Nanobody variants against a Paenibacillaceae amidase

The target is a family 2 N-acetylmuramoyl-L-alanine amidase from Paenibacillaceae, or possibly one domain of it.

Target sequence: MKLVDLRGKLPIHKTKRYKTRRLTDIRSIAIHHSLTLTGSPEAFATYHVSTNGWPGIAYAFVVQRDGTVYKCWDPEIVTYHVGNSNKHSLGICLVGDFRSQQPTPEQYQATIELVRQLRSVIPTAQQIKGHSEYPGYSWKACPVINMNKFRDDLDQISERDEGMNASEKAAFEALERKVTSLENSKNILKKGLQEQGSTIKKQSARIAELERMHYMEVPSWAKTAVNEALAAGLIDTPSGSSYDFYRLIAVLYRAGMIKKGDV

Starting nanobody, numbered sequentially along the chain: EVQLVESGGGVVQPGRSLRLSCAASGSDLEEFIMHWVRQAPGKGLEWIGWIRFDGDTKYNPSLKSLVTISRDDSTNTLYLQMNSLRAEDTAIYYCARADPLHFAVYLDYWGKGTLVTVSS

The predicted pose of the binder on its target:
Amino acid sequence: MKLVDLRGKLPIHKTKRYKTRRLTDIRSIAIHHSLTLTGSPEAFATYHVSTNGWPGIAYAFVVQRDGTVYKCWDPEIVTYHVGNSNKHSLGICLVGDFRSQQPTPEQYQATIELVRQLRSVIPTAQQIKGHSEYPGYSWKACPVINMNKFRDDLDQISERDEGMNASEKAAFEALERKVTSLENSKNILKKGLQEQGSTIKKQSARIAELERMHYMEVPSWAKTAVNEALAAGLIDTPSGSSYDFYRLIAVLYRAGMIKKGDV
Amino acid sequence: EVQLVESGGGVVQPGRSLRLSCAASGSDLEEFIMHWVRQAPGKGLEWIGWIRFDGDTKYNPSLKSLVTISRDDSTNTLYLQMNSLRAEDTAIYYCARADPLHFAVYLDYWGKGTLVTVSS
């Protein structure tokens, strides 16, 4: 399936935010339709925010009629899609009005794939329910698809599972290995970046120490000597010099060698 | 289970003010659009107004100057303030919840109502 990540890219309320939950709090996945012939994650977010005053789009995922899956929230975000069951249910919305049309084959298949993936990463999400199957919603025409068949298609050896020939299984396993390799490479690079950050901090501190030794204000113990040298025309820039410079000026002053020049 | 319980009704003299409460259990009121609706004796239902998640309100234009809806999220309680009450404001007052996921087309839970009688 094609997945497009829209987290952080959709309209949100100016001040209100959804609450969070642990992944293990998710016990079910809710299937919705949008109850509109067309739609988009942005349109739904605009409606939920501007009309309802909600923190953002009420679905974690939206599945478009062409089968594109849009990720709208991390699963830990508790959105307002099934009332009292919100805290333990993850919402998926299929664009469509299934009172008068059917999900497209692409949309249905993408939803099956999405649900399988979500169940694998959220083992507690065992129940797959239509909106009307949640407490208090038996009156609601949502999602208006055969949920018994949908659940059967999820759990049976399907044409996709049987049609996952040796070549497709090999490609899937190769992809898993590539993902693992990329994760390992990412972790190595992250550690290297952290070490570079530490080195930069040490180098900055050393540079600051060197600068303090070479670009200092006139120290109190050398002020008299430096003022006399300035008045005598022997120096012209009293501030911003090194410790050794001021020490030398002070030595010269103590030795009686700071005098207005002869000629 | 969602329950909505209205209170604060009773007999009140014309010109006085009255505040009705709707206590909710089993549902966080802030997640929904909450409505006040009333029914005068022998009449149909009359919509008073709603309050949405962010606190914005909308009122029946004929009642707008007489009523205020507010919500206290810490006590999960909805309020209807009514001012300058008249005999025609005698009615059973209901609070009701809308689930606006697909546009607010249905009020799914209602309270039992509280009677307000405005009489001398």

Every structure and binding outcome discussed here is a computational prediction, not a measurement.

Q: The binder's R52, in CDR2, hydrogen-bonds to the backbone of target S50 and T51 and rests against target G53. Is R52Y predicted to impair binding?

A: Yes, predicted binding is impaired, and the starting design remains the running best. The variant cannot be placed reliably on the target. Tyrosine probably cannot stand in for arginine, whose guanidinium group can donate to two backbone carbonyls at once.

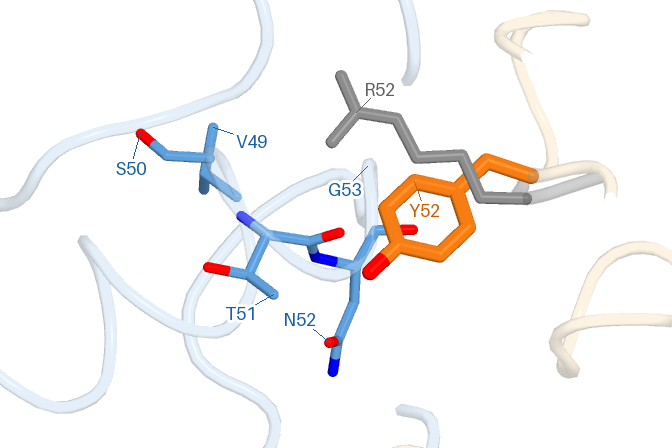
R52Y overlaid on the earlier pose, with the old side chain in gray, the new one in orange, and target S50, T51 and G53 in blue. These views use one predicted model apiece and draw its polar contacts as dashes; a bond that most other predictions lack is treated as absent in the text.

Q: In CDR3, the binder's P100 makes backbone hydrogen bonds to target Y47 and N52 and lies against target N52 and W54. Is it true that P100Q would leave predicted binding unaffected?

A: No, predicted binding rises, and P100Q is carried forward. Glutamine keeps both backbone bonds and adds a side-chain bond to target N52, which binder I33 now also touches. The extra bond plausibly outweighs two lost contacts, binder L101 with target W54 and binder H102 with target K140.

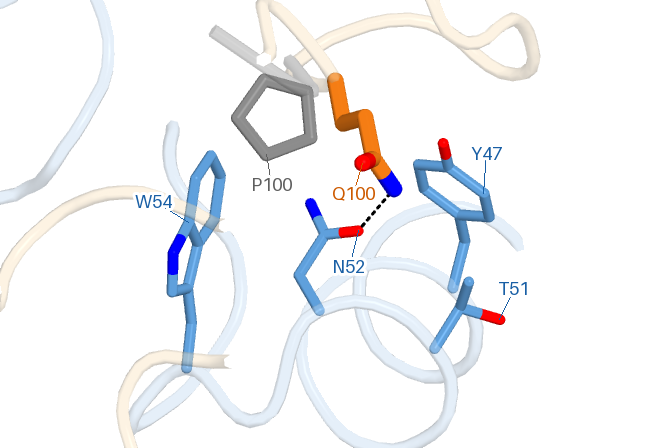
P100Q beside target Y47, T51, N52 and W54.

Q: With Q100 in place, the binder's R52 still bonds to the backbone of target S50 and T51, and touches target N52 and G53. True or false: R52Y would now outperform the running best in predicted binding.

A: False, it is predicted to underperform by a wide margin. Tyrosine contacts target K16, N52 and G53 and bonds to the G53 backbone, but arginine's two bonds are gone, and binder D54 loses its hold on target H13. The new contacts seem a poor exchange.

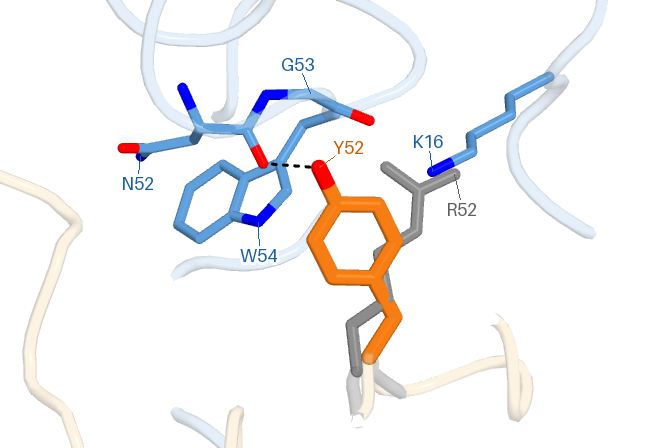
R52Y in the new pose, near target K16, N52, G53 and W54.

Q: The binder's S27, in CDR1, only grazes target N84. Does S27F impair modelled binding?

A: No; modelled binding is left about the same, and serine stays. Phenylalanine also just brushes target N84, which suggests the ring finds no surface to bury here.

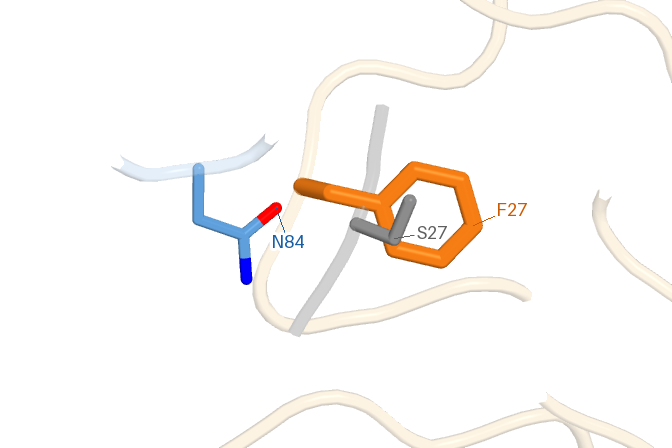
S27F next to target N84.

Q: The binder's L101, in CDR3, nestles against target H32, Y59 and H81, and its backbone bonds to target H48. Is it true that L101Y would leave computed binding unaffected?

A: No, computed binding drops steeply, so leucine is kept. No dependable pose emerges, but a likely explanation is that a recess suited to leucine cannot take a longer, rigid ring with a polar tip.

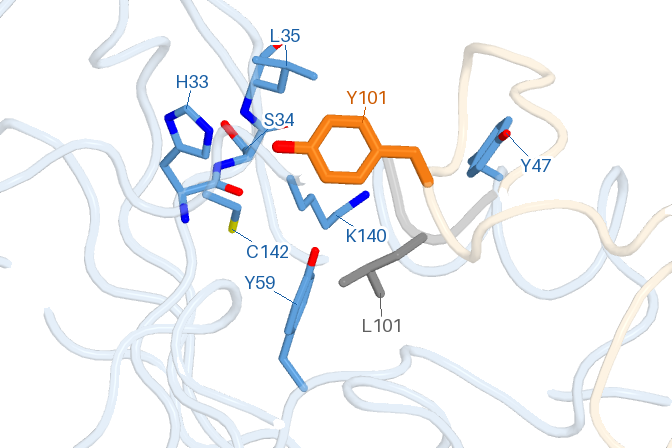
L101Y overlaid on the earlier pose, among target H33, Y47, Y59 and C142.

Q: The binder's D99, in CDR3, forms a salt bridge with target K140 and leans on target W139. True or false: D99M is expected to bind better than the running best.

A: False, it is expected to bind far worse and is set aside. Its placement is uncertain. Methionine is uncharged, so losing the salt bridge is the probable cost.

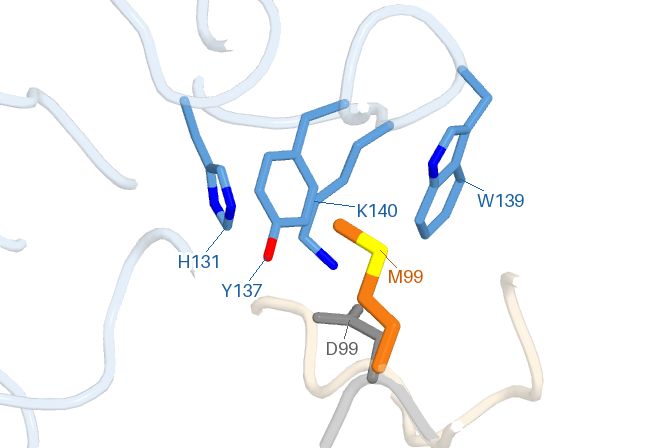
D99M overlaid on the earlier pose, near target Y137, W139 and K140.

Q: Further along CDR3, the binder's Y106 also lies against target W139. Is Y106I predicted to impair binding?

A: No; predicted binding is left intact, and with no gain the running best keeps tyrosine. Isoleucine touches the same tryptophan, so nonpolar contact appears sufficient, with or without an aromatic ring.

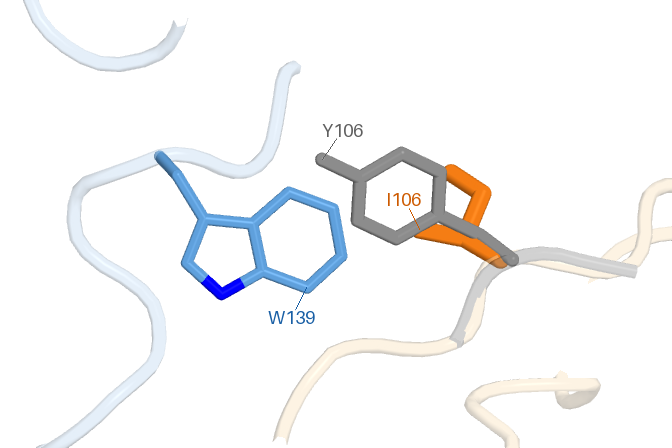
Y106I in the new pose, against target W139.

Q: Consider again the binder's D99, paired with target K140 and touching target W139. Is it true that D99E would leave modelled binding unaffected?

A: Yes, it is essentially unaffected in the model, and aspartate stays. Glutamate preserves both interactions and adds packing against target Y137 and K140, while binder H102 regains its contact with that lysine. The retained charge seems to matter more than the added surface.

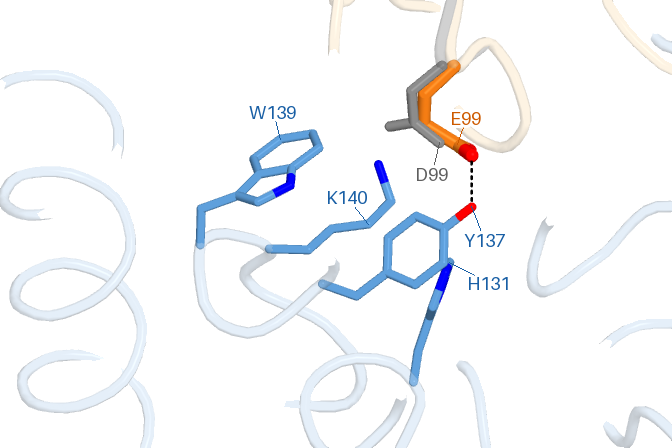
D99E in the new pose, with target Y137, W139 and K140.

Q: The binder's Q100 bonds through its backbone to target Y47 and N52, and through its side chain to N52. True or false: Q100F would outperform the running best in computed binding.

A: False, computed binding falls far behind, and glutamine remains. There is no trustworthy pose to inspect. Phenylalanine cannot make the side-chain hydrogen bond, and its bulk may also keep the loop from seating.

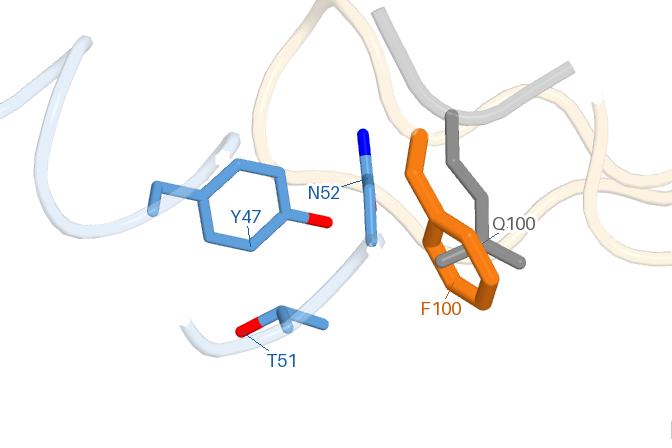
Q100F near target Y47, T51 and N52.

Q: In CDR2, the binder's F53 spreads across target K16, G53, W54, P55 and Y80. Does F53V impair predicted binding?

A: No, it greatly improves predicted binding, and this step gives the new running best. Valine touches only target W54 and Y80, but contacts appear elsewhere: binder D28 forms a salt bridge with target K87, binder R97 hydrogen-bonds to target N84, and binder L101 meets target W54 again. The smaller side chain may let the other loops settle closer. A residue with many neighbours can still be a poor fit.

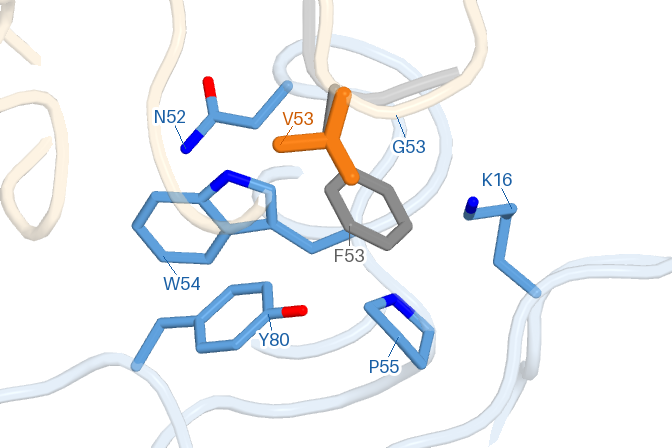
F53V among target K16, G53, W54, P55 and Y80.

Q: In this running best, the binder's D99 retains its salt bridge to target K140. Is it true that D99N would leave predicted binding unaffected?

A: No, predicted binding drops sharply, and the replacement is discarded. Asparagine manages a hydrogen bond to target K140, while binder Q100 loses its backbone bond to target Y47. Since glutamate is tolerated and both neutral replacements fare badly, negative charge is the likely requirement.

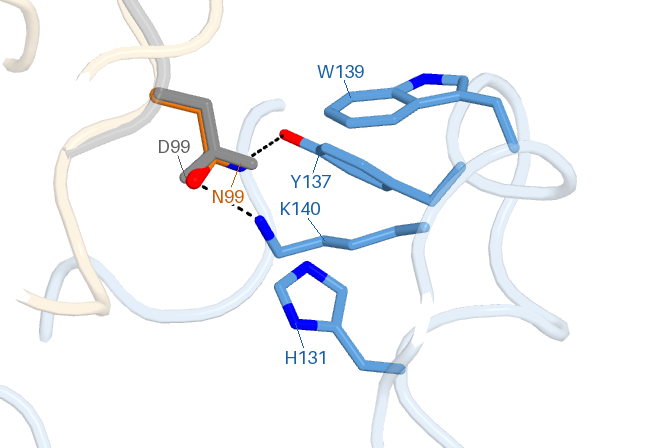
D99N beside target Y137, W139 and K140.

Q: The binder's D54, in CDR2, hydrogen-bonds to target H13 and sits against both H13 and target K16. True or false: D54N is predicted to bind better than the running best.

A: False, it is predicted to bind much worse, so aspartate is retained. The model settles on no reliable arrangement. A carboxylate may suit the neighbouring histidine and lysine better than a neutral amide does.

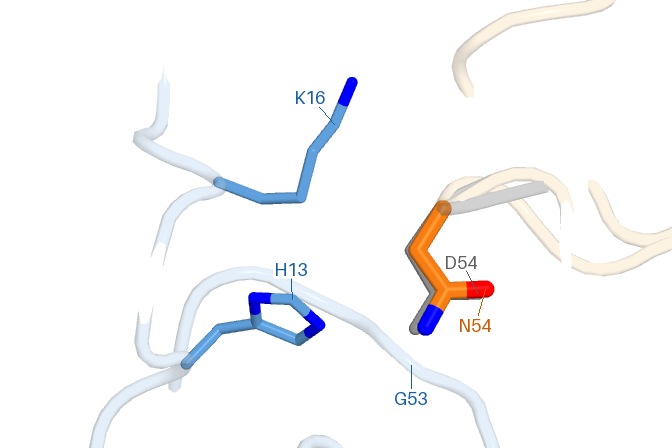
D54N overlaid on the earlier pose, near target H13, K16 and G53.

Q: The binder's Q100 still has backbone bonds to target Y47 and N52 and a side-chain bond to N52. Does Q100L impair computed binding?

A: Yes, computed binding is severely impaired, and the running best stands. Leucine touches target N52 and keeps the backbone bond to it, but the other two bonds vanish and the binder shifts. A polar side chain here probably helps hold CDR3 in register.

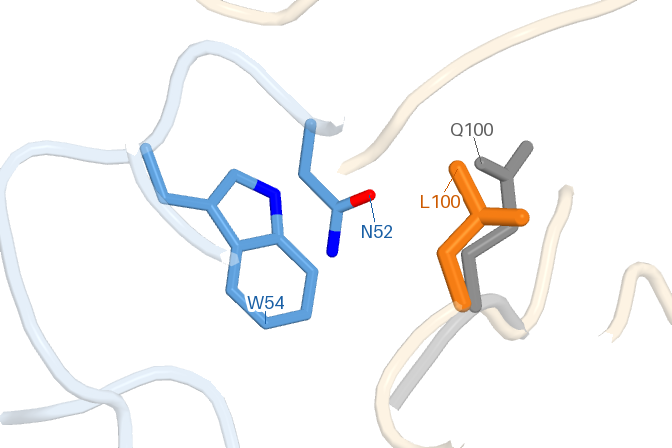
Q100L in the new pose, with target N52 and W54.

Q: Return to the binder's D54, bonded to target H13 and touching target K16. Is it true that D54A would leave modelled binding unaffected?

A: No, modelled binding drops, and alanine is not adopted. It hardly reaches either target residue. Binder E31 loses its bond to target N86, although binder A104 gains a backbone bond to target Y47. Losing the carboxylate again seems costly, but the contacts do not explain why asparagine fares worse than alanine.

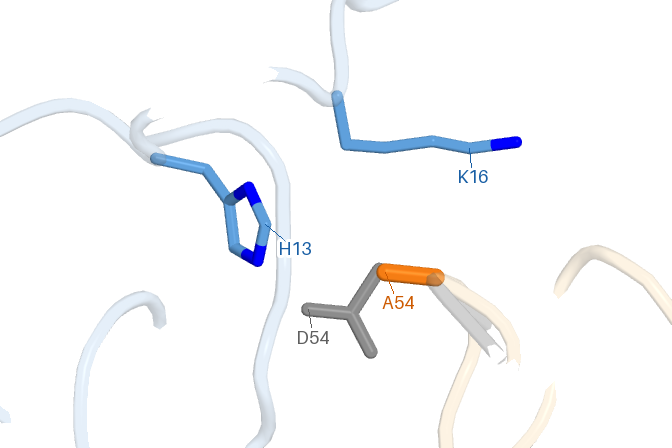
D54A in the new pose, with target H13 and K16.

Q: Take the binder's Q100, with its hydrogen bonds to target Y47 and N52. True or false: Q100T would outperform the running best in predicted binding.

A: False, the two are predicted to roughly tie, so glutamine stays. Threonine reproduces both backbone bonds and the side-chain bond to target N52. Hydrogen bonding appears to count for more here than side-chain length.

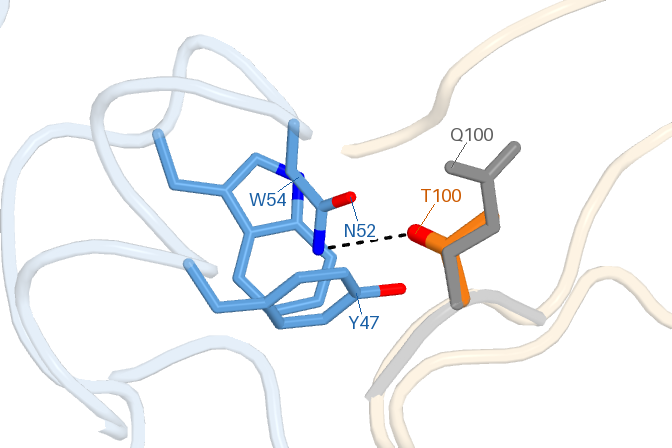
Q100T beside target Y47, N52 and W54.

Q: The binder's A104, in CDR3, makes only glancing contact with target Y47. Is A104R expected to impair binding?

A: No, it is expected to improve binding, and the replacement is kept. Arginine lies against target L35, and its backbone bonds to target Y47, while binder V53 loses contact with target W54. The new positive charge sits near target R99, ordinarily a liability, but the added packing and hydrogen bond apparently outweigh it.

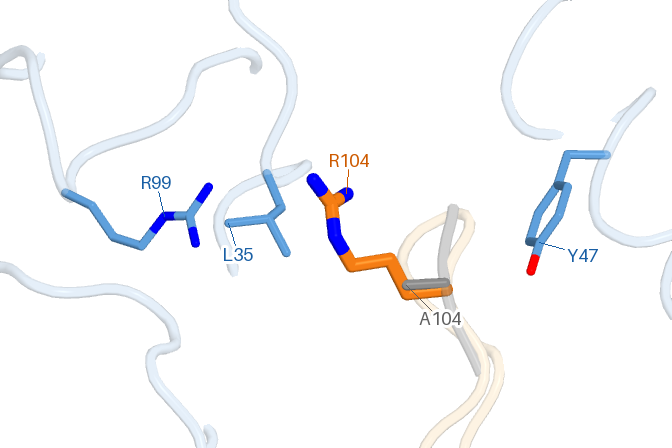
A104R with target L35, Y47 and R99.

The best design overall carries P100Q, F53V and A104R. It ranks far above the start in predicted binding, and its interface is modelled with confidence.

Its sequence: EVQLVESGGGVVQPGRSLRLSCAASGSDLEEFIMHWVRQAPGKGLEWIGWIRVDGDTKYNPSLKSLVTISRDDSTNTLYLQMNSLRAEDTAIYYCARADQLHFRVYLDYWGKGTLVTVSS

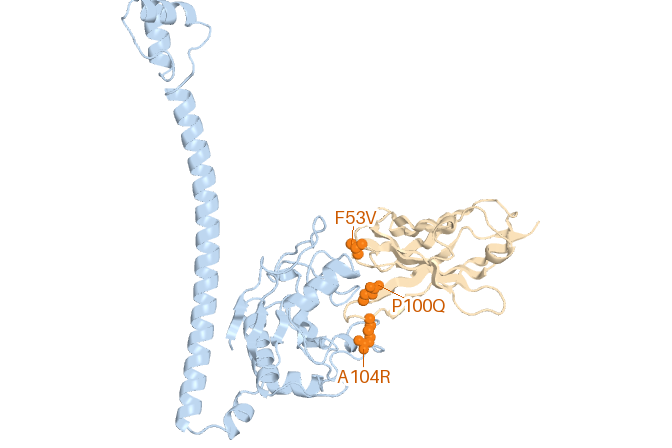
The whole final complex, with the target in pale blue, the binder in pale orange, and the side chains from P100Q, F53V and A104R as orange spheres.

What, then, does this target want from a binder? In CDR3, the predictions favor an acid at position 99 facing target K140, glutamine or threonine at 100 to bond with target N52, and leucine at 101 against target H32, W54, Y59 and H81. They prefer arginine to alanine at binder position 104, beside target L35, and accept either tyrosine or isoleucine at 106, against target W139. Binder H102 and F103 also make broad contact, though no step tests them.

In CDR2, the predictions favor arginine at 52 for the backbone of target S50 and T51, compact valine over phenylalanine at 53, and aspartate at 54 beside target H13 and K16. They argue against removing the binder's negative charge at 54 or 99, putting tyrosine at 52 or 101, or placing leucine or phenylalanine at 100. Added bulk at binder position 27 brings no predicted gain.